An arginine at the start of a helix stood out in the largely acidic site on the target, a DNA-binding protein from Halobacteriales. The binder was an antibody Fv whose VL met that arginine while its VH covered the neighbouring helix and loops. All structures and effects on binding were computed, reflecting how a structure prediction model judged the interface, and none was measured.

Target sequence: MTDSAAPVVLIVEDEPDVAETYNLWLADDYEVRIAADGDEGLDKLDEEVDVVLLDRMMPGLSGDEVLERIRERELGCRVAMVTAVEPDFDILEMGFDAYLSKPIRSGELLETVEKLLERSTYDRLLQKYYALVEKQATLETAKSGAELAESDEYAQLQNRIADLQEELSRTMGGVKDDDDFVAAIQHIGGSEDT

Starting design: VH: EVQLVQSGAEVKKPGASVKVSCKASGYKFRIYAIHWVRQAPGQGLEWIGGILPSRGIAFYRRKFQGRVTMTADTSTSTVYMELSSLRSEDTAVYYCARGRLFSNALDYWGQGTLVTVSS VL: DVQVTQSPSSLSASVGDRVTITCRSSESLRDDNGRKFLSWYLHKPGKAPQLLIYEASKRASGVPDRFSGSGSGTDFTLTISSLQPEDFATYYCQQTLDFPYTFGQGTKVEIK

Here is the predicted structure of the unmutated complex.
Amino acid sequence: MTDSAAPVVLIVEDEPDVAETYNLWLADDYEVRIAADGDEGLDKLDEEVDVVLLDRMMPGLSGDEVLERIRERELGCRVAMVTAVEPDFDILEMGFDAYLSKPIRSGELLETVEKLLERSTYDRLLQKYYALVEKQATLETAKSGAELAESDEYAQLQNRIADLQEELSRTMGGVKDDDDFVAAIQHIGGSEDT
Amino acid sequence: EVQLVQSGAEVKKPGASVKVSCKASGYKFRIYAIHWVRQAPGQGLEWIGGILPSRGIAFYRRKFQGRVTMTADTSTSTVYMELSSLRSEDTAVYYCARGRLFSNALDYWGQGTLVTVSS
Amino acid sequence: DVQVTQSPSSLSASVGDRVTITCRSSESLRDDNGRKFLSWYLHKPGKAPQLLIYEASKRASGVPDRFSGSGSGTDFTLTISSLQPEDFATYYCQQTLDFPYTFGQGTKVEIK
Repeated sequence: MTDSAAPVVLIVEDEPDVAETYNLWLADDYEVRIAADGDEGLDKLDEEVDVVLLDRMMPGLSGDEVLERIRERELGCRVAMVTAVEPDFDILEMGFDAYLSKPIRSGELLETVEKLLERSTYDRLLQKYYALVEKQATLETAKSGAELAESDEYAQLQNRIADLQEELSRTMGGVKDDDDFVAAIQHIGGSEDT
Repeated sequence: EVQLVQSGAEVKKPGASVKVSCKASGYKFRIYAIHWVRQAPGQGLEWIGGILPSRGIAFYRRKFQGRVTMTADTSTSTVYMELSSLRSEDTAVYYCARGRLFSNALDYWGQGTLVTVSS
Repeated sequence: DVQVTQSPSSLSASVGDRVTITCRSSESLRDDNGRKFLSWYLHKPGKAPQLLIYEASKRASGVPDRFSGSGSGTDFTLTISSLQPEDFATYYCQQTLDFPYTFGQGTKVEIK
């Protein structure tokens, strides 16, 4: 077995044409597994899976329930929710790493998978910071300024991000160049860099 | 097959700079971090820092901050490490190595580049 | 910074011996998902280091099964079940949980 094997992506999607479309986009770069429902998804999930693409709305075991079970198993795979369900403030309690609203284009899916794999190499504190920044960006895309301003959950998210940002500045060495480090991690938050 | 091939040995005077290249092949260059590790004579392994090639984002050990710059050229699958203001204690073999996804264990190593700093 | 300390600094052994090297971390190397951020390397003069074990217990590709790793939290062990002539080298542990990624000071395994 070689350590150079392609990263493994598990698609959990109950619509076969959608799953096959994702497979066709990913197969050139990744080893792809497909599950037609949540139970099959959990059966095909093991320590070799690096990324899970997970629909929220599925008959039987929902994507939200699958996500909970993935996190209960303490598996370190990255999970992208890929779904027609519009994000609401409930996503702040969910353990996903990215949220993509259907319909999606091949570029969006490929960039998200690449981004999640790249971030797996970040140090632990940076990974935590970035996970919260992703949730913030997801909500800001889905919600109006008035909705955000009225949400206690969003205010708590902003506070948690600020706390982590300060901790990152201290941990990266207390160098007087902390602004350069913060700029670097803010760049990581932008998935469409030139 | 994953390979990392480094540039050749360098002899430098104190105060100069050195730039070591590391050309990667055999894997998807953009998603794996490349780390730099050195070993001075009679010493253990010392991590210098790493770079995430797709975005050019680098992380440096504090003692090298301000003297080291890591860059990546995705079009040639090459990472560079430049160390400036060289001192005799910077004499070492410098290795590039690929970090595994998730764990960042250094699974493939370059052959090493000897940098000698002498007056 | 997370420090890792190896024990012993050196040891002498004969071919066929069981060898155990320990690595102790100043902080737990287990993340929220249960992944263990401890790796082991073999290093011979004039050669690049070679990864033996990652995630505390996973054997890297091409590494003989006489090498095994164990441990969790702060205490980790590399075991060589039956030492071979090619195993005389310096061994390093490394943590990769938090920057800066730190190596142990090394354990030199010498022929008795």

Numbering is sequential along each chain. Binder residues carry VH or VL, and unprefixed residues are the target's. The starting design served as the first running best, and swaps were kept only when they improved the prediction.

The first variant paired VH R55S with VH N104F and was far less likely to bind, by the model. In CDR-H2, VH Arg55 had formed a salt bridge with Glu118 and a hydrogen bond to the Ile188 backbone, while VH Asn104 in CDR-H3 had bonded to the Thr121 backbone. Serine is short and neutral, and a phenyl ring lacks hydrogen-bonding groups, so either swap could have hurt. No reliable pose emerged.

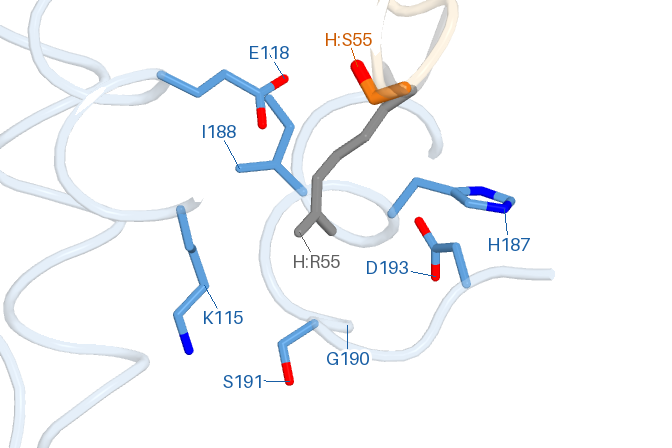
VH R55S laid onto the earlier pose near Glu118 and Ile188, with the old side chain gray, the new one orange and target residues blue. Here and below, any dashes link polar atoms that lie close in one sampled model; the text goes by what most predictions agree on, which may be fewer bonds.

VH L101V with VH F102Y, both in CDR-H3, also reduced predicted binding sharply. VH Leu101 had rested against Pro7 and Leu117, and VH Phe102 against Asp50, Arg78 and Ser120. Valine may have fallen short, or the added hydroxyl may have lacked room, but the model could not place this variant with confidence.

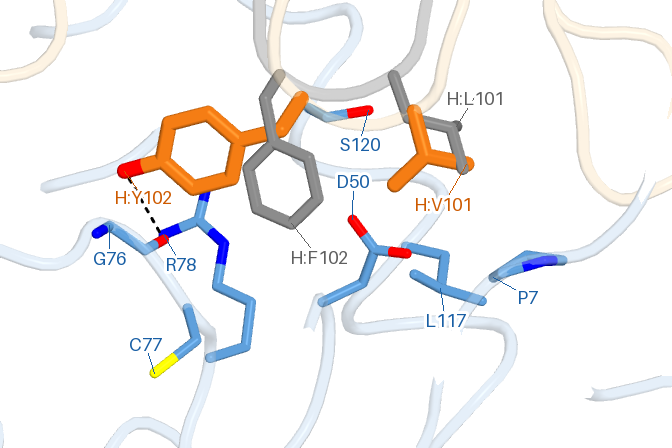
VH F102Y and VH L101V among Pro7, Asp50, Arg78, Leu117 and Ser120.

Combining VH Y32L and VH R55Y made binding much less likely in the model. VH Tyr32 in CDR-H1 had only grazed Ala5 and Pro7, so losing the charge that paired with Glu118 seemed the likelier cause. With two swaps and an uncertain pose, this remained an inference.

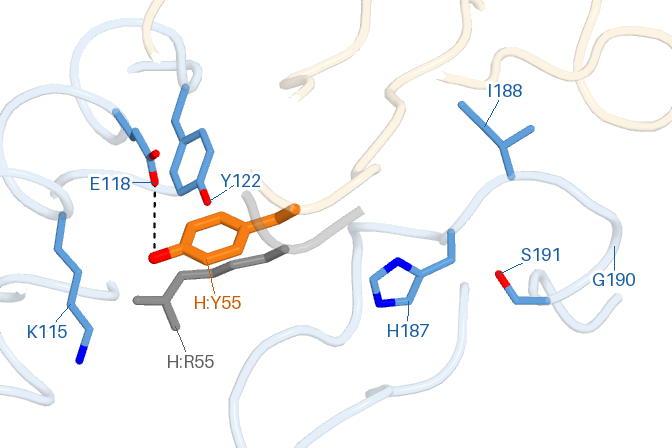
VH R55Y near Glu118, Tyr122, His187 and Ile188.

VH R100F, alone in CDR-H3, reduced predicted binding. Neither side chain held a steady contact with the target, and VL Arg35 gained one with Gly76, so the contacts did not explain the decline. Removing a positive charge near an acidic surface may have mattered.

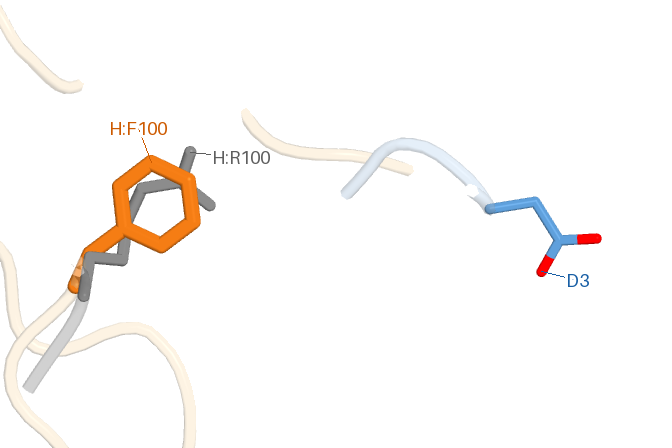
VH R100F shown with Asp3.

Predicted binding fell steeply with VH R55Y, VH I57L and VH F102K together. VH Tyr55 lay against His187 and Ile188 with no salt bridge to Glu118, VH Leu57 left Ile188, and VH Asn104 lost its bond to Thr121. VH Lys102 paired with Asp50 and bonded to the backbone of Glu47 and Val49. The losses apparently outweighed any gain, though the swaps could not be separated.

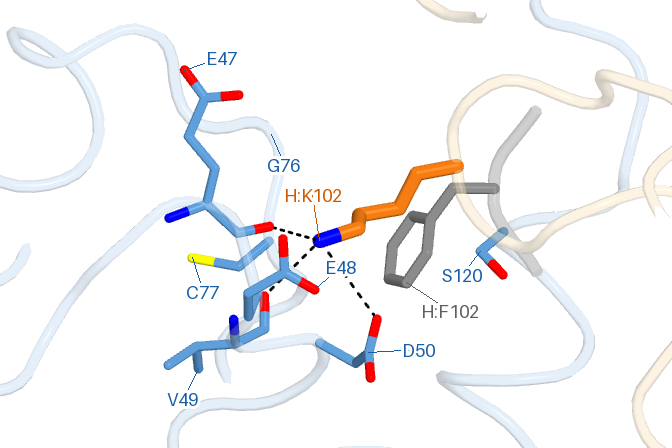
VH F102K beside Glu47, Val49 and Asp50.

VL F99Y in CDR-L3 improved predicted binding and was carried forward. The ring stayed against Asp123 and Met172, and the residue's backbone now hydrogen-bonded to Asp123. VL Tyr101 also reached Asp123 and CDR-H2 reached His187, although VH Leu101 left Pro7. The hydroxyl had no evident partner, so it may have helped by reseating the loop.

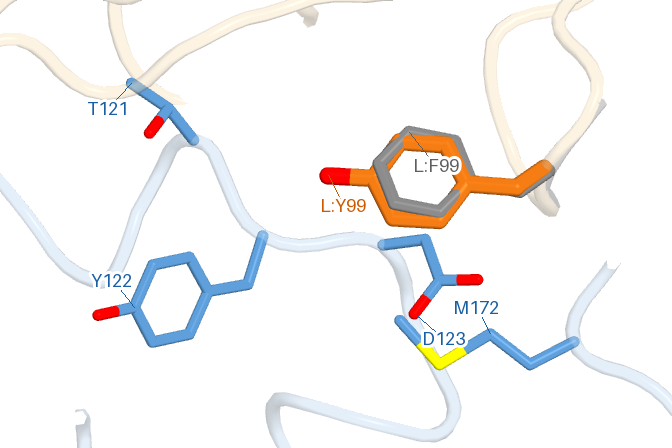
VL F99Y with Tyr122, Asp123 and Met172.

On that new running best, VH R98H with VL L97W was less likely to bind, by the model. VH position 98, in CDR-H3, made no lasting contact in either form. VL Trp97 still lay against Arg124 but lacked the leucine's backbone hydrogen bond to it, suggesting that the bulky ring displaced the main chain.

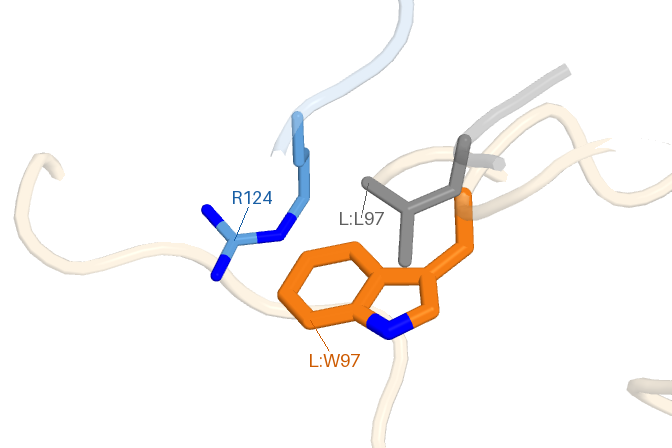
VL L97W next to Arg124.

A variant carrying VH Y108K, VL N33K and VL L97W had greatly reduced predicted binding. In CDR-L1, VL Lys33 traded Gly76 for Glu74 and came close to Arg71, where like charges could repel. VL Trp97 again lacked the backbone bond to Arg124, and VH Lys108 gave up the tyrosine's faint contact with Asp3 and Ser4.

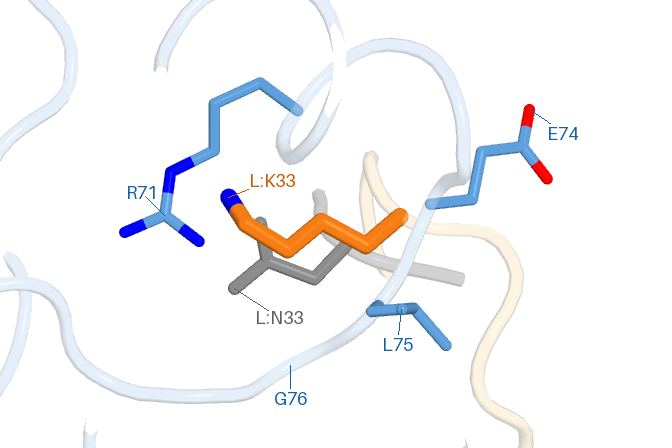
VL N33K near Arg71, Glu74 and Gly76.

VH I57Q plus VH L101S lowered the modelled likelihood of binding. VH Gln57 kept Ile188 but lost His187, and VH Ser101 no longer reached Leu117. Both swaps replaced hydrophobic side chains with polar ones, which probably cost more than a restored salt bridge from VH Arg55 to Glu118 repaid.

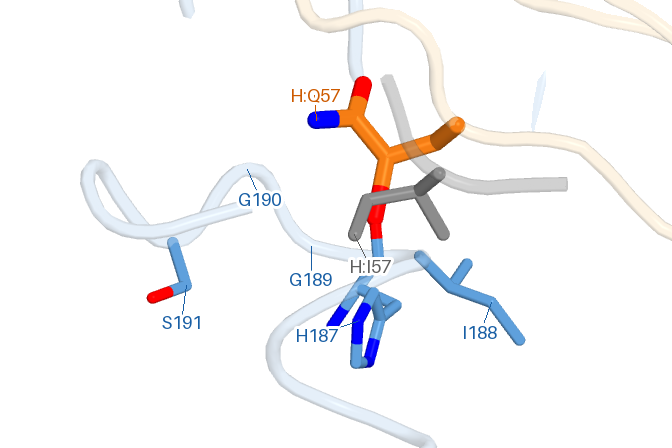
VH I57Q beside His187 and Ile188.

The framework swap VL Y54I left predicted binding essentially unchanged and was not kept. The tyrosine had no stable partner on the target and the isoleucine merely brushed Asp3, as might be expected at the rim of an interface.

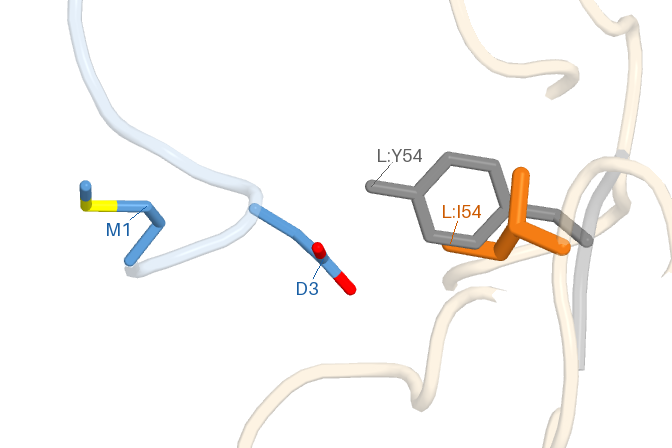
VL Y54I with Met1 and Asp3.

With VH R55H, VL S61A and VL Y99Q, the model found binding far less likely. VH Arg55 had been contacting His187 and Ile188 and pairing with Glu192, VL Ser61 had bonded through its backbone to Asp3, and VL Tyr99 had covered Asp123 and Met172. No dependable pose remained. Losing the long cation or the aromatic ring were both plausible causes.

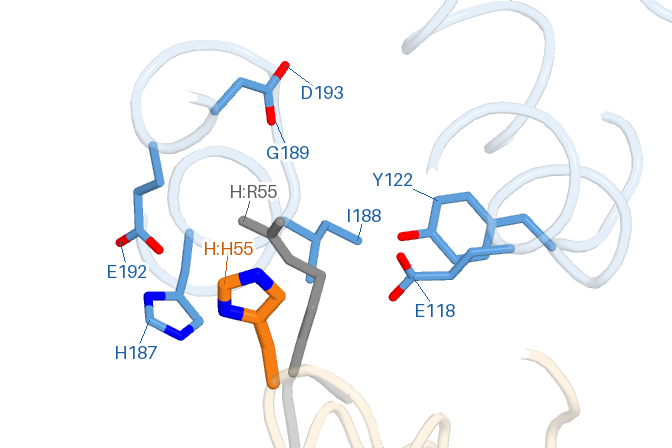
VH R55H laid onto the earlier pose near Glu118, His187, Ile188 and Glu192.

VH I31Y with VH F102K improved predicted binding, and both entered the running best. In CDR-H1, VH Tyr31 kept the isoleucine's contacts with Glu114 and Leu117, added Pro7 and hydrogen-bonded to Tyr30. VH Lys102 replaced a ring lying against Asp50 with a salt bridge to it, and bonded to the backbone of Glu47 and Val49. An amine suits such a cluster of oxygens, but the same lysine had appeared in a much poorer variant, and neither swap could be credited alone.

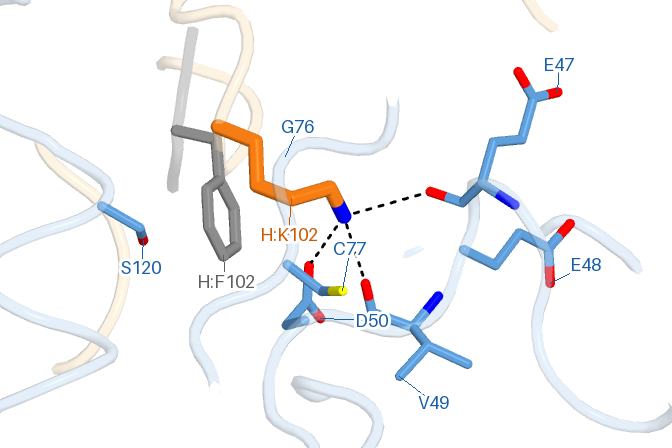
VH F102K among Glu47, Val49, Asp50, Gly76 and Ser120.

VH L52V in CDR-H2 made no appreciable difference to predicted binding and was dropped. Valine touched Glu118 as leucine had. Some contacts elsewhere disappeared, including that of VH Phe59 with Met172, at little apparent cost.

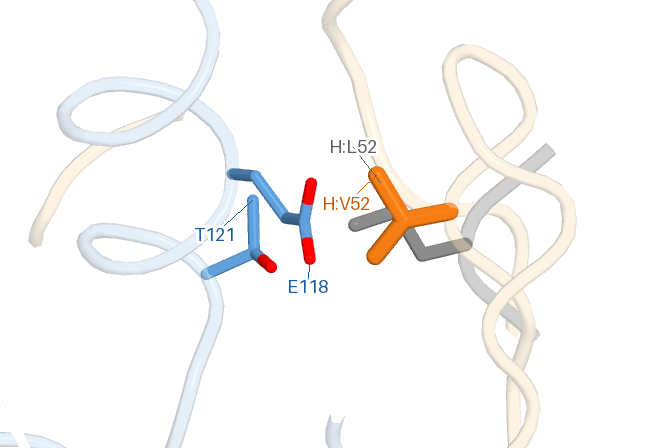
VH L52V near Glu118 and Thr121.

The single swap VL Y99L reduced predicted binding. Leucine kept the packing and backbone bond with Asp123 but lost Tyr122. The pose shifted, and VH Phe59 came away from Leu126 and Met172, suggesting that the tyrosine had helped position both chains.

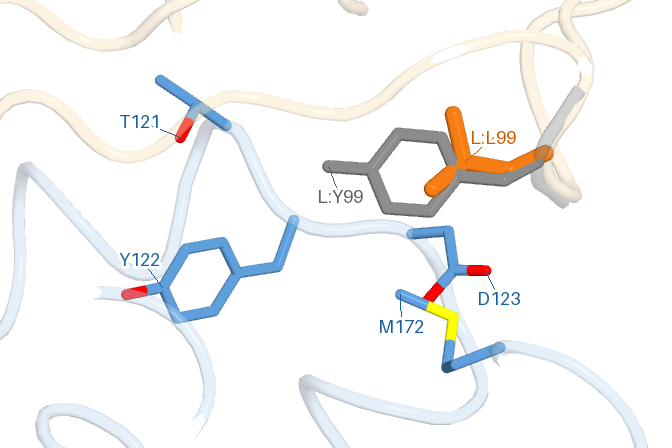
VL Y99L with Tyr122, Asp123 and Met172.

VH R30Y, VH F59L and VL Y99F together brought a large drop in predicted binding. VH Tyr30 offered Glu114 a hydrogen bond in place of a salt bridge. VH Leu59 only skimmed Leu126 and Met172, where the phenylalanine had covered both along with Tyr122, and VL Phe99 also lost Tyr122. The lost charge and the thinner hydrophobic packing may both have contributed.

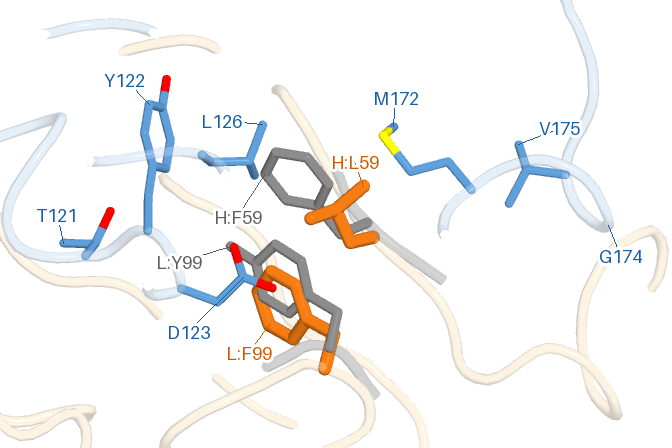
VH F59L and VL Y99F around Tyr122, Asp123, Leu126 and Met172.

The variant with VH L52F, VL G34P and VL Y101F was more likely to bind, by the model, and became the running best. VH Phe52 spread across Leu117, Glu118 and Thr121, where leucine had met only Glu118. VL Pro34 firmed up a glancing contact with Glu74 and may have stiffened CDR-L1, while VL Phe101 stayed on Asp123. VH Tyr32 gained hydrogen bonds to Ser4 and Ala6 as VH Tyr31 lost its bond to Tyr30. Broader packing was a plausible explanation, though no swap was isolated.

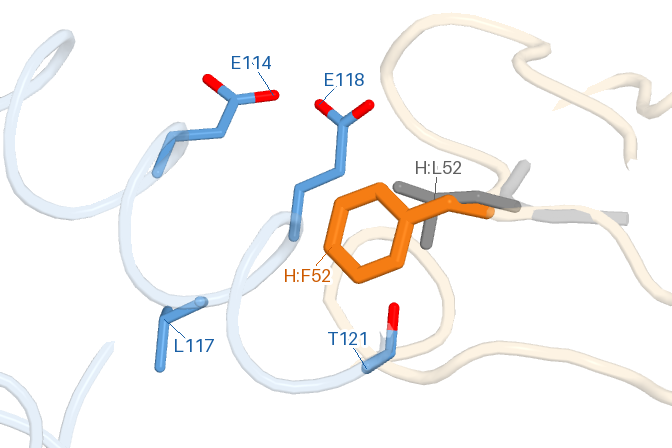
VH L52F beside Glu114, Leu117, Glu118 and Thr121.

Predicted binding stayed about level with VL S61R in CDR-L2, which was not retained. Like serine, the arginine made only fleeting contact with Met1 and Asp3. It formed no salt bridge, perhaps because this end of the target was mobile.

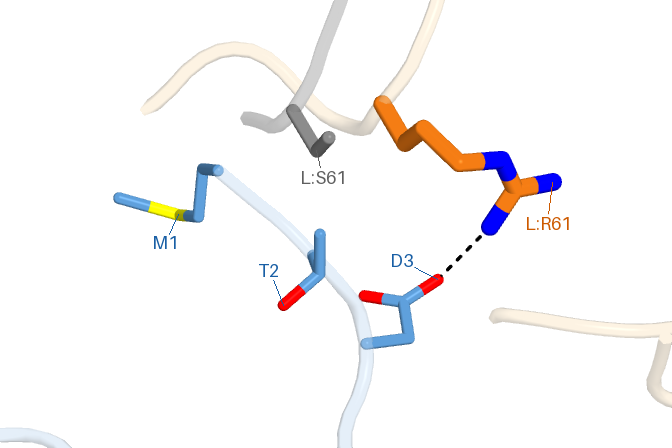
VL S61R near Met1, Thr2 and Asp3.

The best design overall carried VH I31Y, L52F and F102K with VL G34P, F99Y and Y101F. Its interface was predicted with confidence, and the model rated it far more likely to bind than the start.

Final design: VH: EVQLVQSGAEVKKPGASVKVSCKASGYKFRYYAIHWVRQAPGQGLEWIGGIFPSRGIAFYRRKFQGRVTMTADTSTSTVYMELSSLRSEDTAVYYCARGRLKSNALDYWGQGTLVTVSS VL: DVQVTQSPSSLSASVGDRVTITCRSSESLRDDNPRKFLSWYLHKPGKAPQLLIYEASKRASGVPDRFSGSGSGTDFTLTISSLQPEDFATYYCQQTLDYPFTFGQGTKVEIK

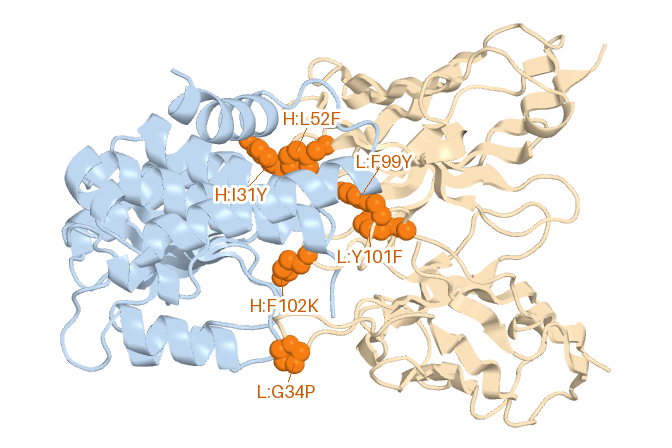
The whole final complex, with the target pale blue, the binder pale orange and side chains that differ from the start as orange spheres.

Taken together, the predictions favored positive side chains placed directly against the target's acids: VH Arg30 at Glu114, VH Arg55 at Glu118, VH Lys102 at Asp50 and VL Lys58 at Glu47. They also favored aromatic rings along the helices, with VH Tyr31 and VH Phe52 around Leu117, and VH Phe59 and VL Tyr99 around Tyr122 and Met172. Tyrosine at VL position 99 had the cleanest support, outperforming both phenylalanine and leucine in single swaps. At Arg124, the preferred designs kept the salt bridge from VL Asp98 and the backbone bond from VL Leu97.

The predictions disfavored exchanging VH Arg100 for phenylalanine, and every variant that replaced VH Arg55 fared far worse, though always alongside other swaps. With the same caveat, they argued against smaller side chains at VH positions 59 and 101, tryptophan at VL position 97, and lysine at VL position 33 near Arg71. Swaps in VL facing the target's first few residues offered no predicted gain.